Designing a minibinder against ribonuclease P protein component

The target is the ribonuclease P protein component from Cyanophyceae.

Target sequence: MALPKANRLKSRHDFQAVFREGLRRNSSHFTLRALKPSSAKKSSLDTAAKTQPADDVQDIPSTLIGVSISTKVSKRAVVRNRIKRQITAAMQQLLPRLAPGWKLVVIVKPTAAESKCGSQQFLQELEQLLAQTEVLHGHS

Starting binder sequence: QDYLREAMRDFARLLRKNGINVTVEQLTMMLFDEYADRTGNPKVKMPAIYVTMLMNDAADDAADQ

Here is the predicted structure of the unmutated complex.
Amino acid sequence: MALPKANRLKSRHDFQAVFREGLRRNSSHFTLRALKPSSAKKSSLDTAAKTQPADDVQDIPSTLIGVSISTKVSKRAVVRNRIKRQITAAMQQLLPRLAPGWKLVVIVKPTAAESKCGSQQFLQELEQLLAQTEVLHGHS
Amino acid sequence: QDYLREAMRDFARLLRKNGINVTVEQLTMMLFDEYADRTGNPKVKMPAIYVTMLMNDAADDAADQ
């Protein structure tokens, strides 16, 4: 089950920012790179500041998520697709609890293919990994 | 360039004849991953991770169809 298109990280600029400036957290099967919402990205410096009305609007955009599964995890595309769908299903369940405006990249470690990891295990691990950042809303 | 692309295509065809289903794009992803791993160079790792992410999405979308 793929993530909604509005939540998919695709832009190279966004990816580069996550990789260069994002936080890094590790778990048994994943490395998470997480970039906090850029409040202004400085564009508010001078040009945009000129009209702050709305500035806008703030509408903070939806959090973007990308998943990267190298052939070192498995050389079989079927296996990589299964793992990807398990991760995206888990992230889709967590979406309502994610603060908006973040950019996340989940990099899968080879250990994800070495054991019988199920969707529930990935969900718990991703939740704990996200909880190490401010991206998870205050849940209880 | 064209020469490399042709070699990848021939290699993908050979693998498919041996029951390994790969596309040229998947082989390219595997080569970027291997090069990034062998060099350890951060400047190569980021592009490899990015290309891999895009190829994972494309494969997932195709399987969904």

All structures and binding effects described here are computed predictions, not measurements.

1. What R5L/P47Q/T52I does, basically, is boost predicted binding. On binder helix 3, T52 rests against target S68 and I69, whereas I52 meets I69 and S70, plausibly giving I69 a better nonpolar partner. Binder Q47 only grazes target R12, and position 5, on helix 1, has no lasting contact before or after. No mutation can take the credit alone, and all three are carried forward.

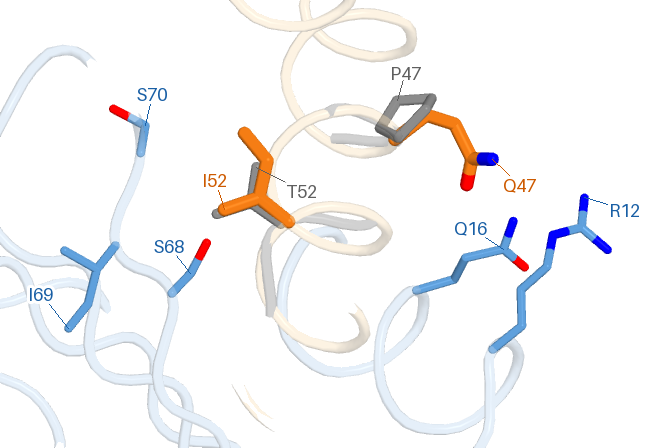
T52I and P47Q beside target R12, Q16, S68, I69 and S70, with old side chains gray, new ones orange and target residues blue. Dashes in these pictures mark polar contacts in a single prediction; only those that persist from model to model count as bonds in the text.

2. One would expect D33N/D37T/A59S to bind more weakly than the best design so far. On binder helix 2, N33 still leans on target K72, but T37 gives up the salt bridge that D37 makes with that lysine. Binder S59 just brushes target N81. Removing negative charge beside a lysine is a likely cost, and the variant is dropped.

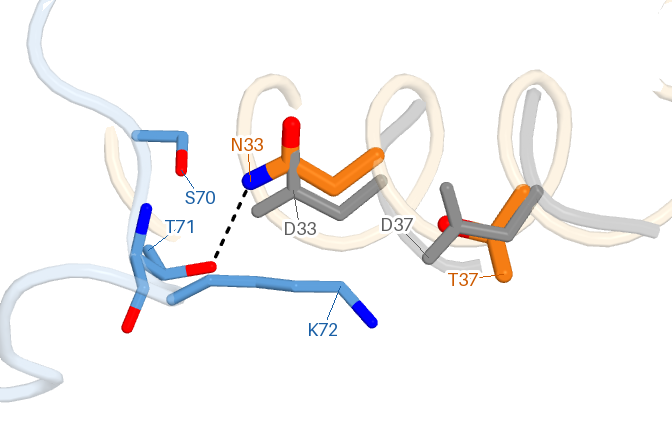
D33N and D37T with target S70, T71 and K72.

3. The I52F/D61E variant's predicted affinity sinks below that of the best design so far. Binder F52 meets the same target I69 and S70, while E61 keeps the salt bridge to target R8 and adds K10. Elsewhere, binder M46 and D60 lose their packing against target Q16 and K84, respectively. The bulky ring may shift helix 3, though its effect is not isolated. Neither mutation is kept.

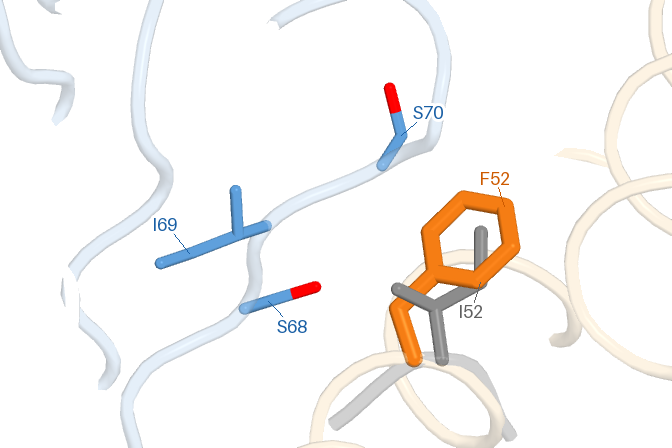
I52F with target S68, I69 and S70.

4. The prediction for I49H/Y50L is that it greatly weakens binding. Binder I49 normally sits against the hydrophobic target residues F15, F19 and I107. Binder Y50 hydrogen-bonds to the target backbone at K10 and R12 and lies along S11, R12 and F15. Histidine is more polar than isoleucine, and a leucine side chain cannot hydrogen-bond, so either could hurt. The variant cannot be placed reliably on the target and is dropped.

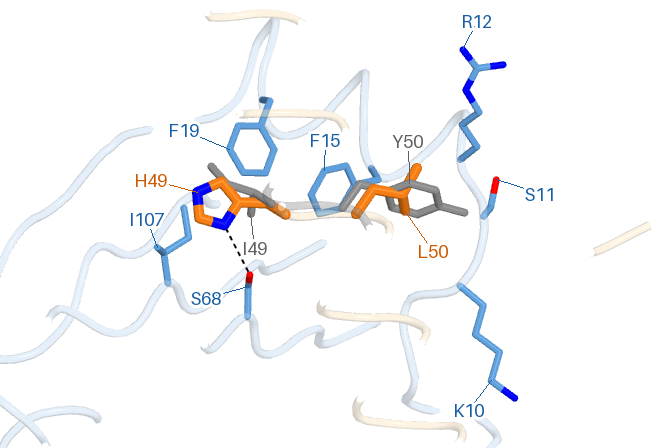
I49H and Y50L with target K10, S11, R12, F15, F19, S68 and I107.

5. For D37N/Y50K, the modelled outcome is a much looser binder than the best design so far. N37 removes the charge that pairs with target K72, and K50 puts a positive charge where tyrosine lies beside target K10 and R12. Lost attraction and added repulsion are reasonable suspects, but there is no dependable bound structure to inspect. Both mutations are discarded.

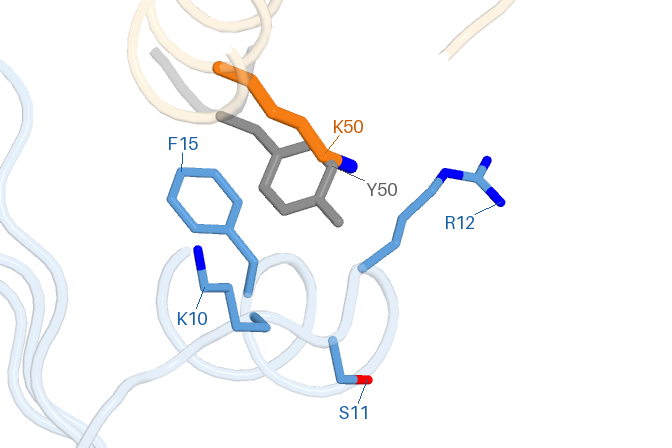
Y50K, overlaid on the earlier design's pose, with target K10, S11, R12 and F15.

6. What Y50F/L54D/D60N does is sharply reduce predicted binding, leaving the binder's placement uncertain. F50 keeps the ring but lacks the hydroxyl, D54 replaces a leucine resting on target K10, and N60 cannot form the salt bridge to target K84. Any of these helix 3 changes could contribute, and none is kept.

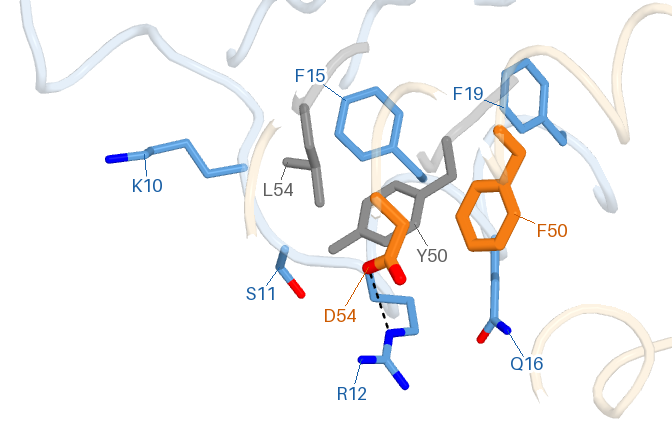
Y50F and L54D with target K10, S11, R12, F15, Q16 and F19.

7. One would expect F32L/D37E/I49E to bind about as tightly as the best design so far. Binder E37 preserves the salt bridge to target K72, and position 32 stays off the interface. Binder E49 loses target F19 but retains F15, I107 and the backbone hydrogen bond to S68, perhaps because glutamate's methylene groups partly stand in for isoleucine. Binder E25 also gains a salt bridge to target R80. With no clear gain, the variant is not adopted.

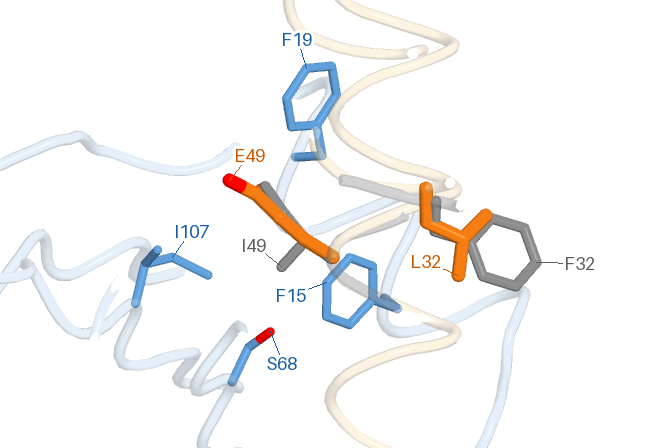
I49E and F32L with target F15, F19, S68 and I107.

8. The T39V/K43E variant's predicted affinity rises far above that of the best design so far. Neither position 39, on helix 2, nor position 43, on helix 3, holds a steady target contact before or after, so direct contacts do not explain this. New ones appear on helix 1, where binder Y3 settles against target K10 and S11 and binder D10 forms a salt bridge with target R12. The helices may sit differently, or a more negative binder may suit this basic surface. Both mutations are carried forward.

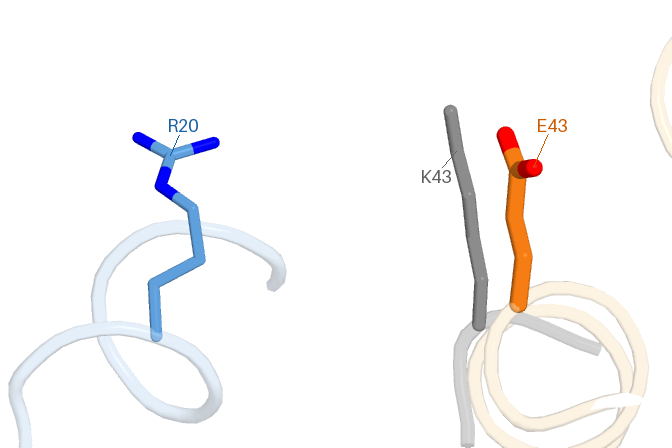
K43E with target R20.

9. The prediction for D37A/M46L/D60Y is much weaker binding. Binder A37 loses the salt bridge to target K72, and L46 reaches only target F19, where methionine also covers F15 and Q16. Binder Y60 spreads over target M1, A2, N81, K84 and R85 but forfeits the salt bridges to K84 and R85. The recent helix 1 contacts vanish too. Broader contact apparently cannot repay these losses, and the variant is dropped.

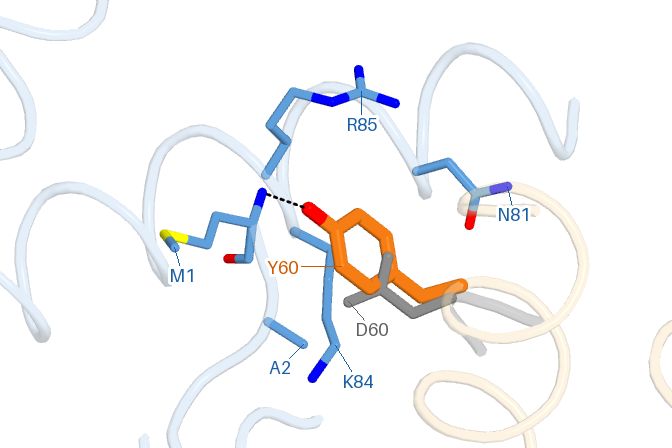
D60Y with target M1, A2, N81, K84 and R85.

10. For D37W/Y50H/L54D, the computed outcome is a far looser binder, with no trustworthy bound arrangement. W37 removes the acid facing target K72, H50 offers a shorter ring to the target's K10 to R12 loop, and D54 replaces the leucine against target K10. Since a lysine has a long nonpolar stem, an acid need not be its best neighbor, although L54D is never tested alone. Nothing is kept.

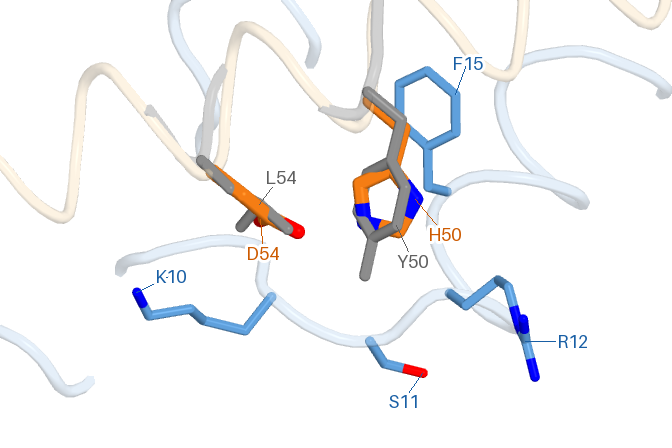
Y50H and L54D with target K10, S11, R12 and F15.

11. What D33M/D60N does, basically, is cut predicted binding steeply. Binder M33 touches target S70 and K72 but lacks aspartate's hydrogen bond to S70. Binder N60 stays against target K84 without the salt bridges to K84 and R85, and the contacts of binder Y3 and D10 disappear. Asparagine is nearly the size of aspartate, which suggests that charge matters at position 60. The variant is set aside.

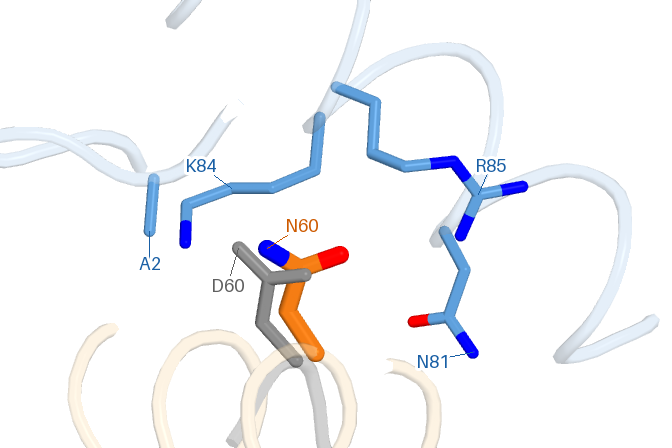
D60N with target A2, N81, K84 and R85.

12. One would expect M30R/A59Q to bind more tightly than the best design so far. On helix 2, binder M30 rests on target T71 and K75, while R30 only skims T71. On helix 3, binder A59 hardly reaches target N81, while the longer Q59 hydrogen-bonds to target R80. That bond is the more obvious explanation, but the mutations are not separated. Both are carried forward.

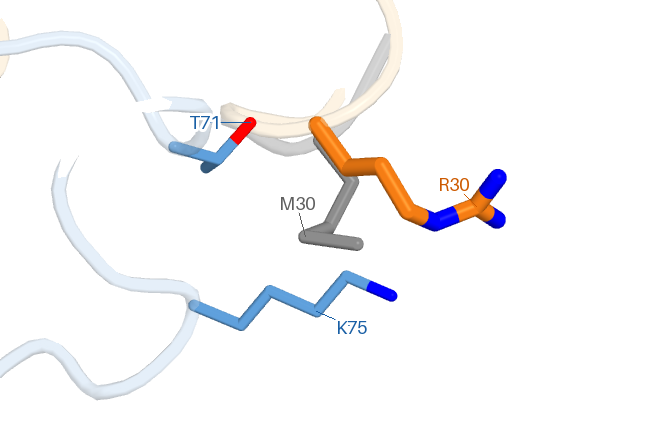
M30R with target T71 and K75.

13. The M29E/M53V variant's predicted affinity falls below that of the best design so far. Binder E29 keeps target T71 and adds a salt bridge to R80. Binder M53 lies among target L9, F15 and the G66 to S68 strand, and the shorter V53 no longer reaches L9. Binder I49 also loses its backbone hydrogen bond, and L54 and N56 lose packing. Valine, branched and less suited to a helix, may seat helix 3 less well. Neither mutation is kept.

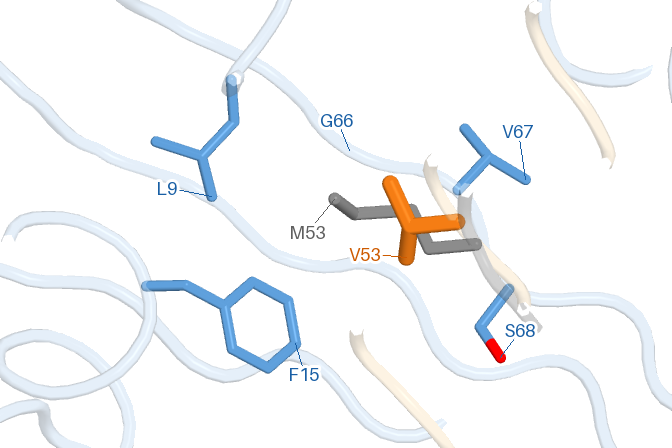
M53V with target L9, F15, G66, V67 and S68.

14. The prediction for Y3Q/D33Y is that it weakens binding greatly. Binder Q3 gains a hydrogen bond to the backbone of target K10 but lets go of S11. Binder Y33 still touches target K72 but loses the hydrogen bond to S70, and binder L54 parts from target K10. Losing either the ring at position 3 or the small acid at 33 could be responsible. The variant is dropped.

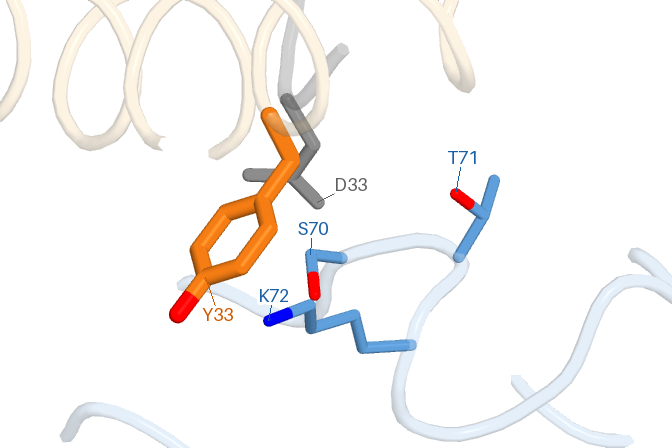
D33Y with target S70, T71 and K72.

15. For L54F/Q59M, the modelled outcome is a looser binder than the best design so far. Binder F54 still lies on target K10, but the salt bridge from binder D57 to that lysine is gone, as is some packing by binder Y3 and M53. Binder M59 trades the hydrogen bond to target R80 for glancing contact with A77, R80 and N81. This fits a useful role for glutamine's amide, and L54 and Q59 stay.

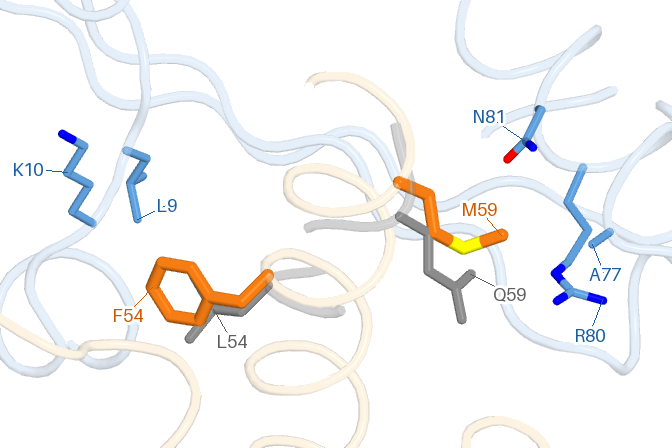
Q59M and L54F with target L9, K10, A77, R80 and N81.

16. What Y3M/Y50M/Q59N does is reduce predicted binding. Binder M3 keeps target K10 but loses S11. Binder M50 retains target R12 and F15 without tyrosine's hydrogen bonds to the loop backbone. Binder N59, a methylene shorter than glutamine, no longer holds target R80, suggesting that an amide needs enough reach here. Binder D57 again loses target K10, and the variant is discarded.

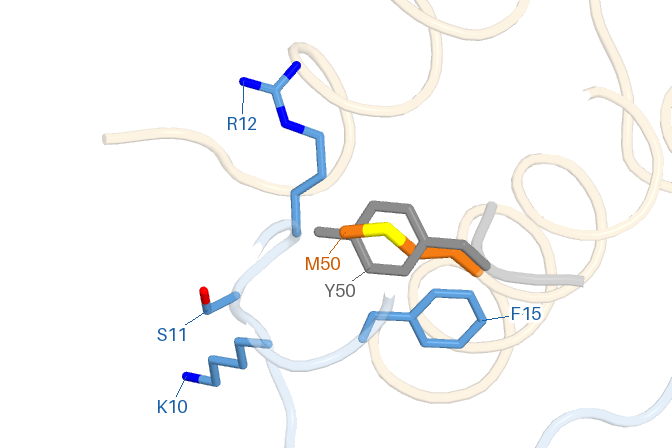
Y50M with target K10, S11, R12 and F15.

17. One would expect Y50F/D57A to bind more weakly than the best design so far. Binder F50 preserves the ring's packing but not the hydrogen bonds to the backbone of target K10 and R12. Binder A57 gives up salt bridges to target K10 and K84, while the bonds from binder Q59 to target R80 and binder D60 to target R85 also lapse. Both the hydroxyl and the acid may matter, and Y50 and D57 remain.

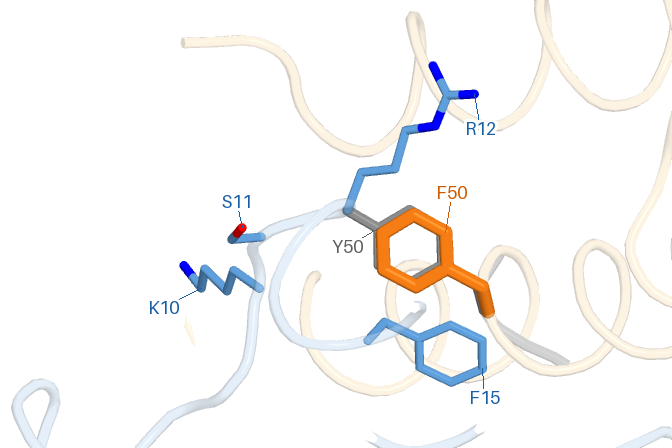
Y50F with target K10, S11, R12 and F15.

18. The D33N/Y50I/N56M variant's predicted affinity drops below that of the best design so far. Binder N33 loses the hydrogen bond to target S70. Binder I50 touches target F15 and F19 but leaves the K10 to R12 loop. Binder M56 lies against target I69, R80 and K84 without asparagine's bond to the I69 backbone. A new salt bridge from binder E6 to target R12 seems not to offset the lost hydrogen bonds and thinner packing elsewhere. The variant is not kept.

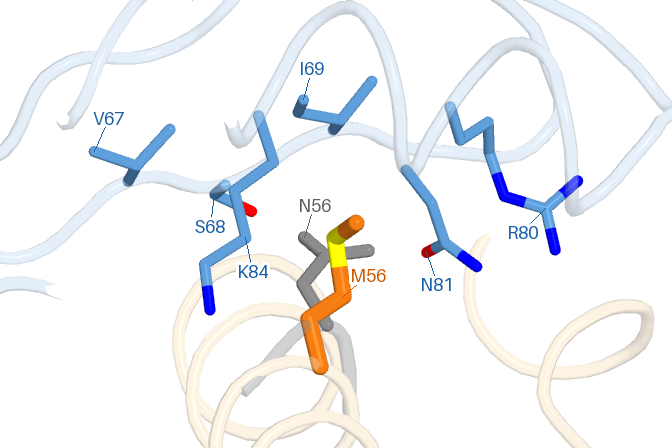
N56M with target V67, S68, I69, R80, N81 and K84.

The best design overall is variant 12, which carries R5L/M30R/T39V/K43E/P47Q/T52I/A59Q. It is predicted to bind far better than the starting design, with a confidently modelled interface.

Final binder sequence: QDYLLEAMRDFARLLRKNGINVTVEQLTMRLFDEYADRVGNPEVKMQAIYVIMLMNDAQDDAADQ

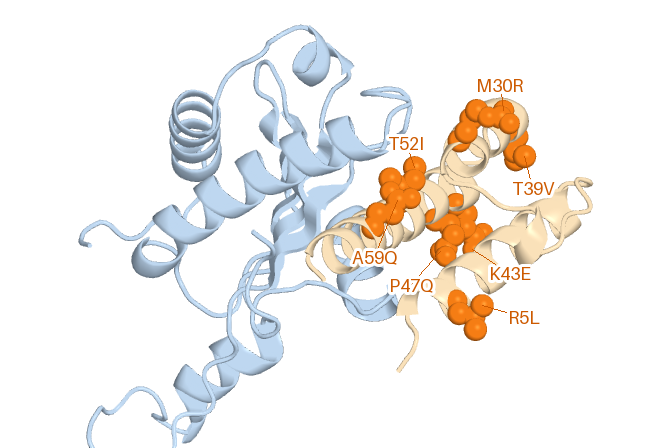
The whole final complex, with the target pale blue, the binder pale orange and side chains that differ from the start as orange spheres.

The predictions favor a binder whose helix 3 carries a hydrophobic center. Binder M46, I49 and M53 cover the patch around target F15, with I52 against target I69 and L54 against target K10. Position 49 has some latitude, since a variant with glutamate there holds level. At position 50 they favor tyrosine, which combines ring packing with hydrogen bonds to the target backbone. Every variant replacing it fares worse, though each also carries other mutations.

Around that center, the predictions favor acids facing the target's basic residues: binder D10 with target R12, and likewise D37 or E37 with K72, D57 with K10 and K84, D60 with K84 and R85, and D61 with R8. They also favor hydrogen bonds from binder D33, N56 and Q59 to target S70, the I69 backbone and R80, respectively, and binder Y3 against target K10 and S11. The binder pair V39/E43 brings the largest predicted gain without steadily touching the target. The changes to avoid, on these predictions, are removing the acids at binder positions 33, 37, 57 and 60, shortening M53 or Q59, and exchanging a well-placed hydrogen bond for nonpolar bulk.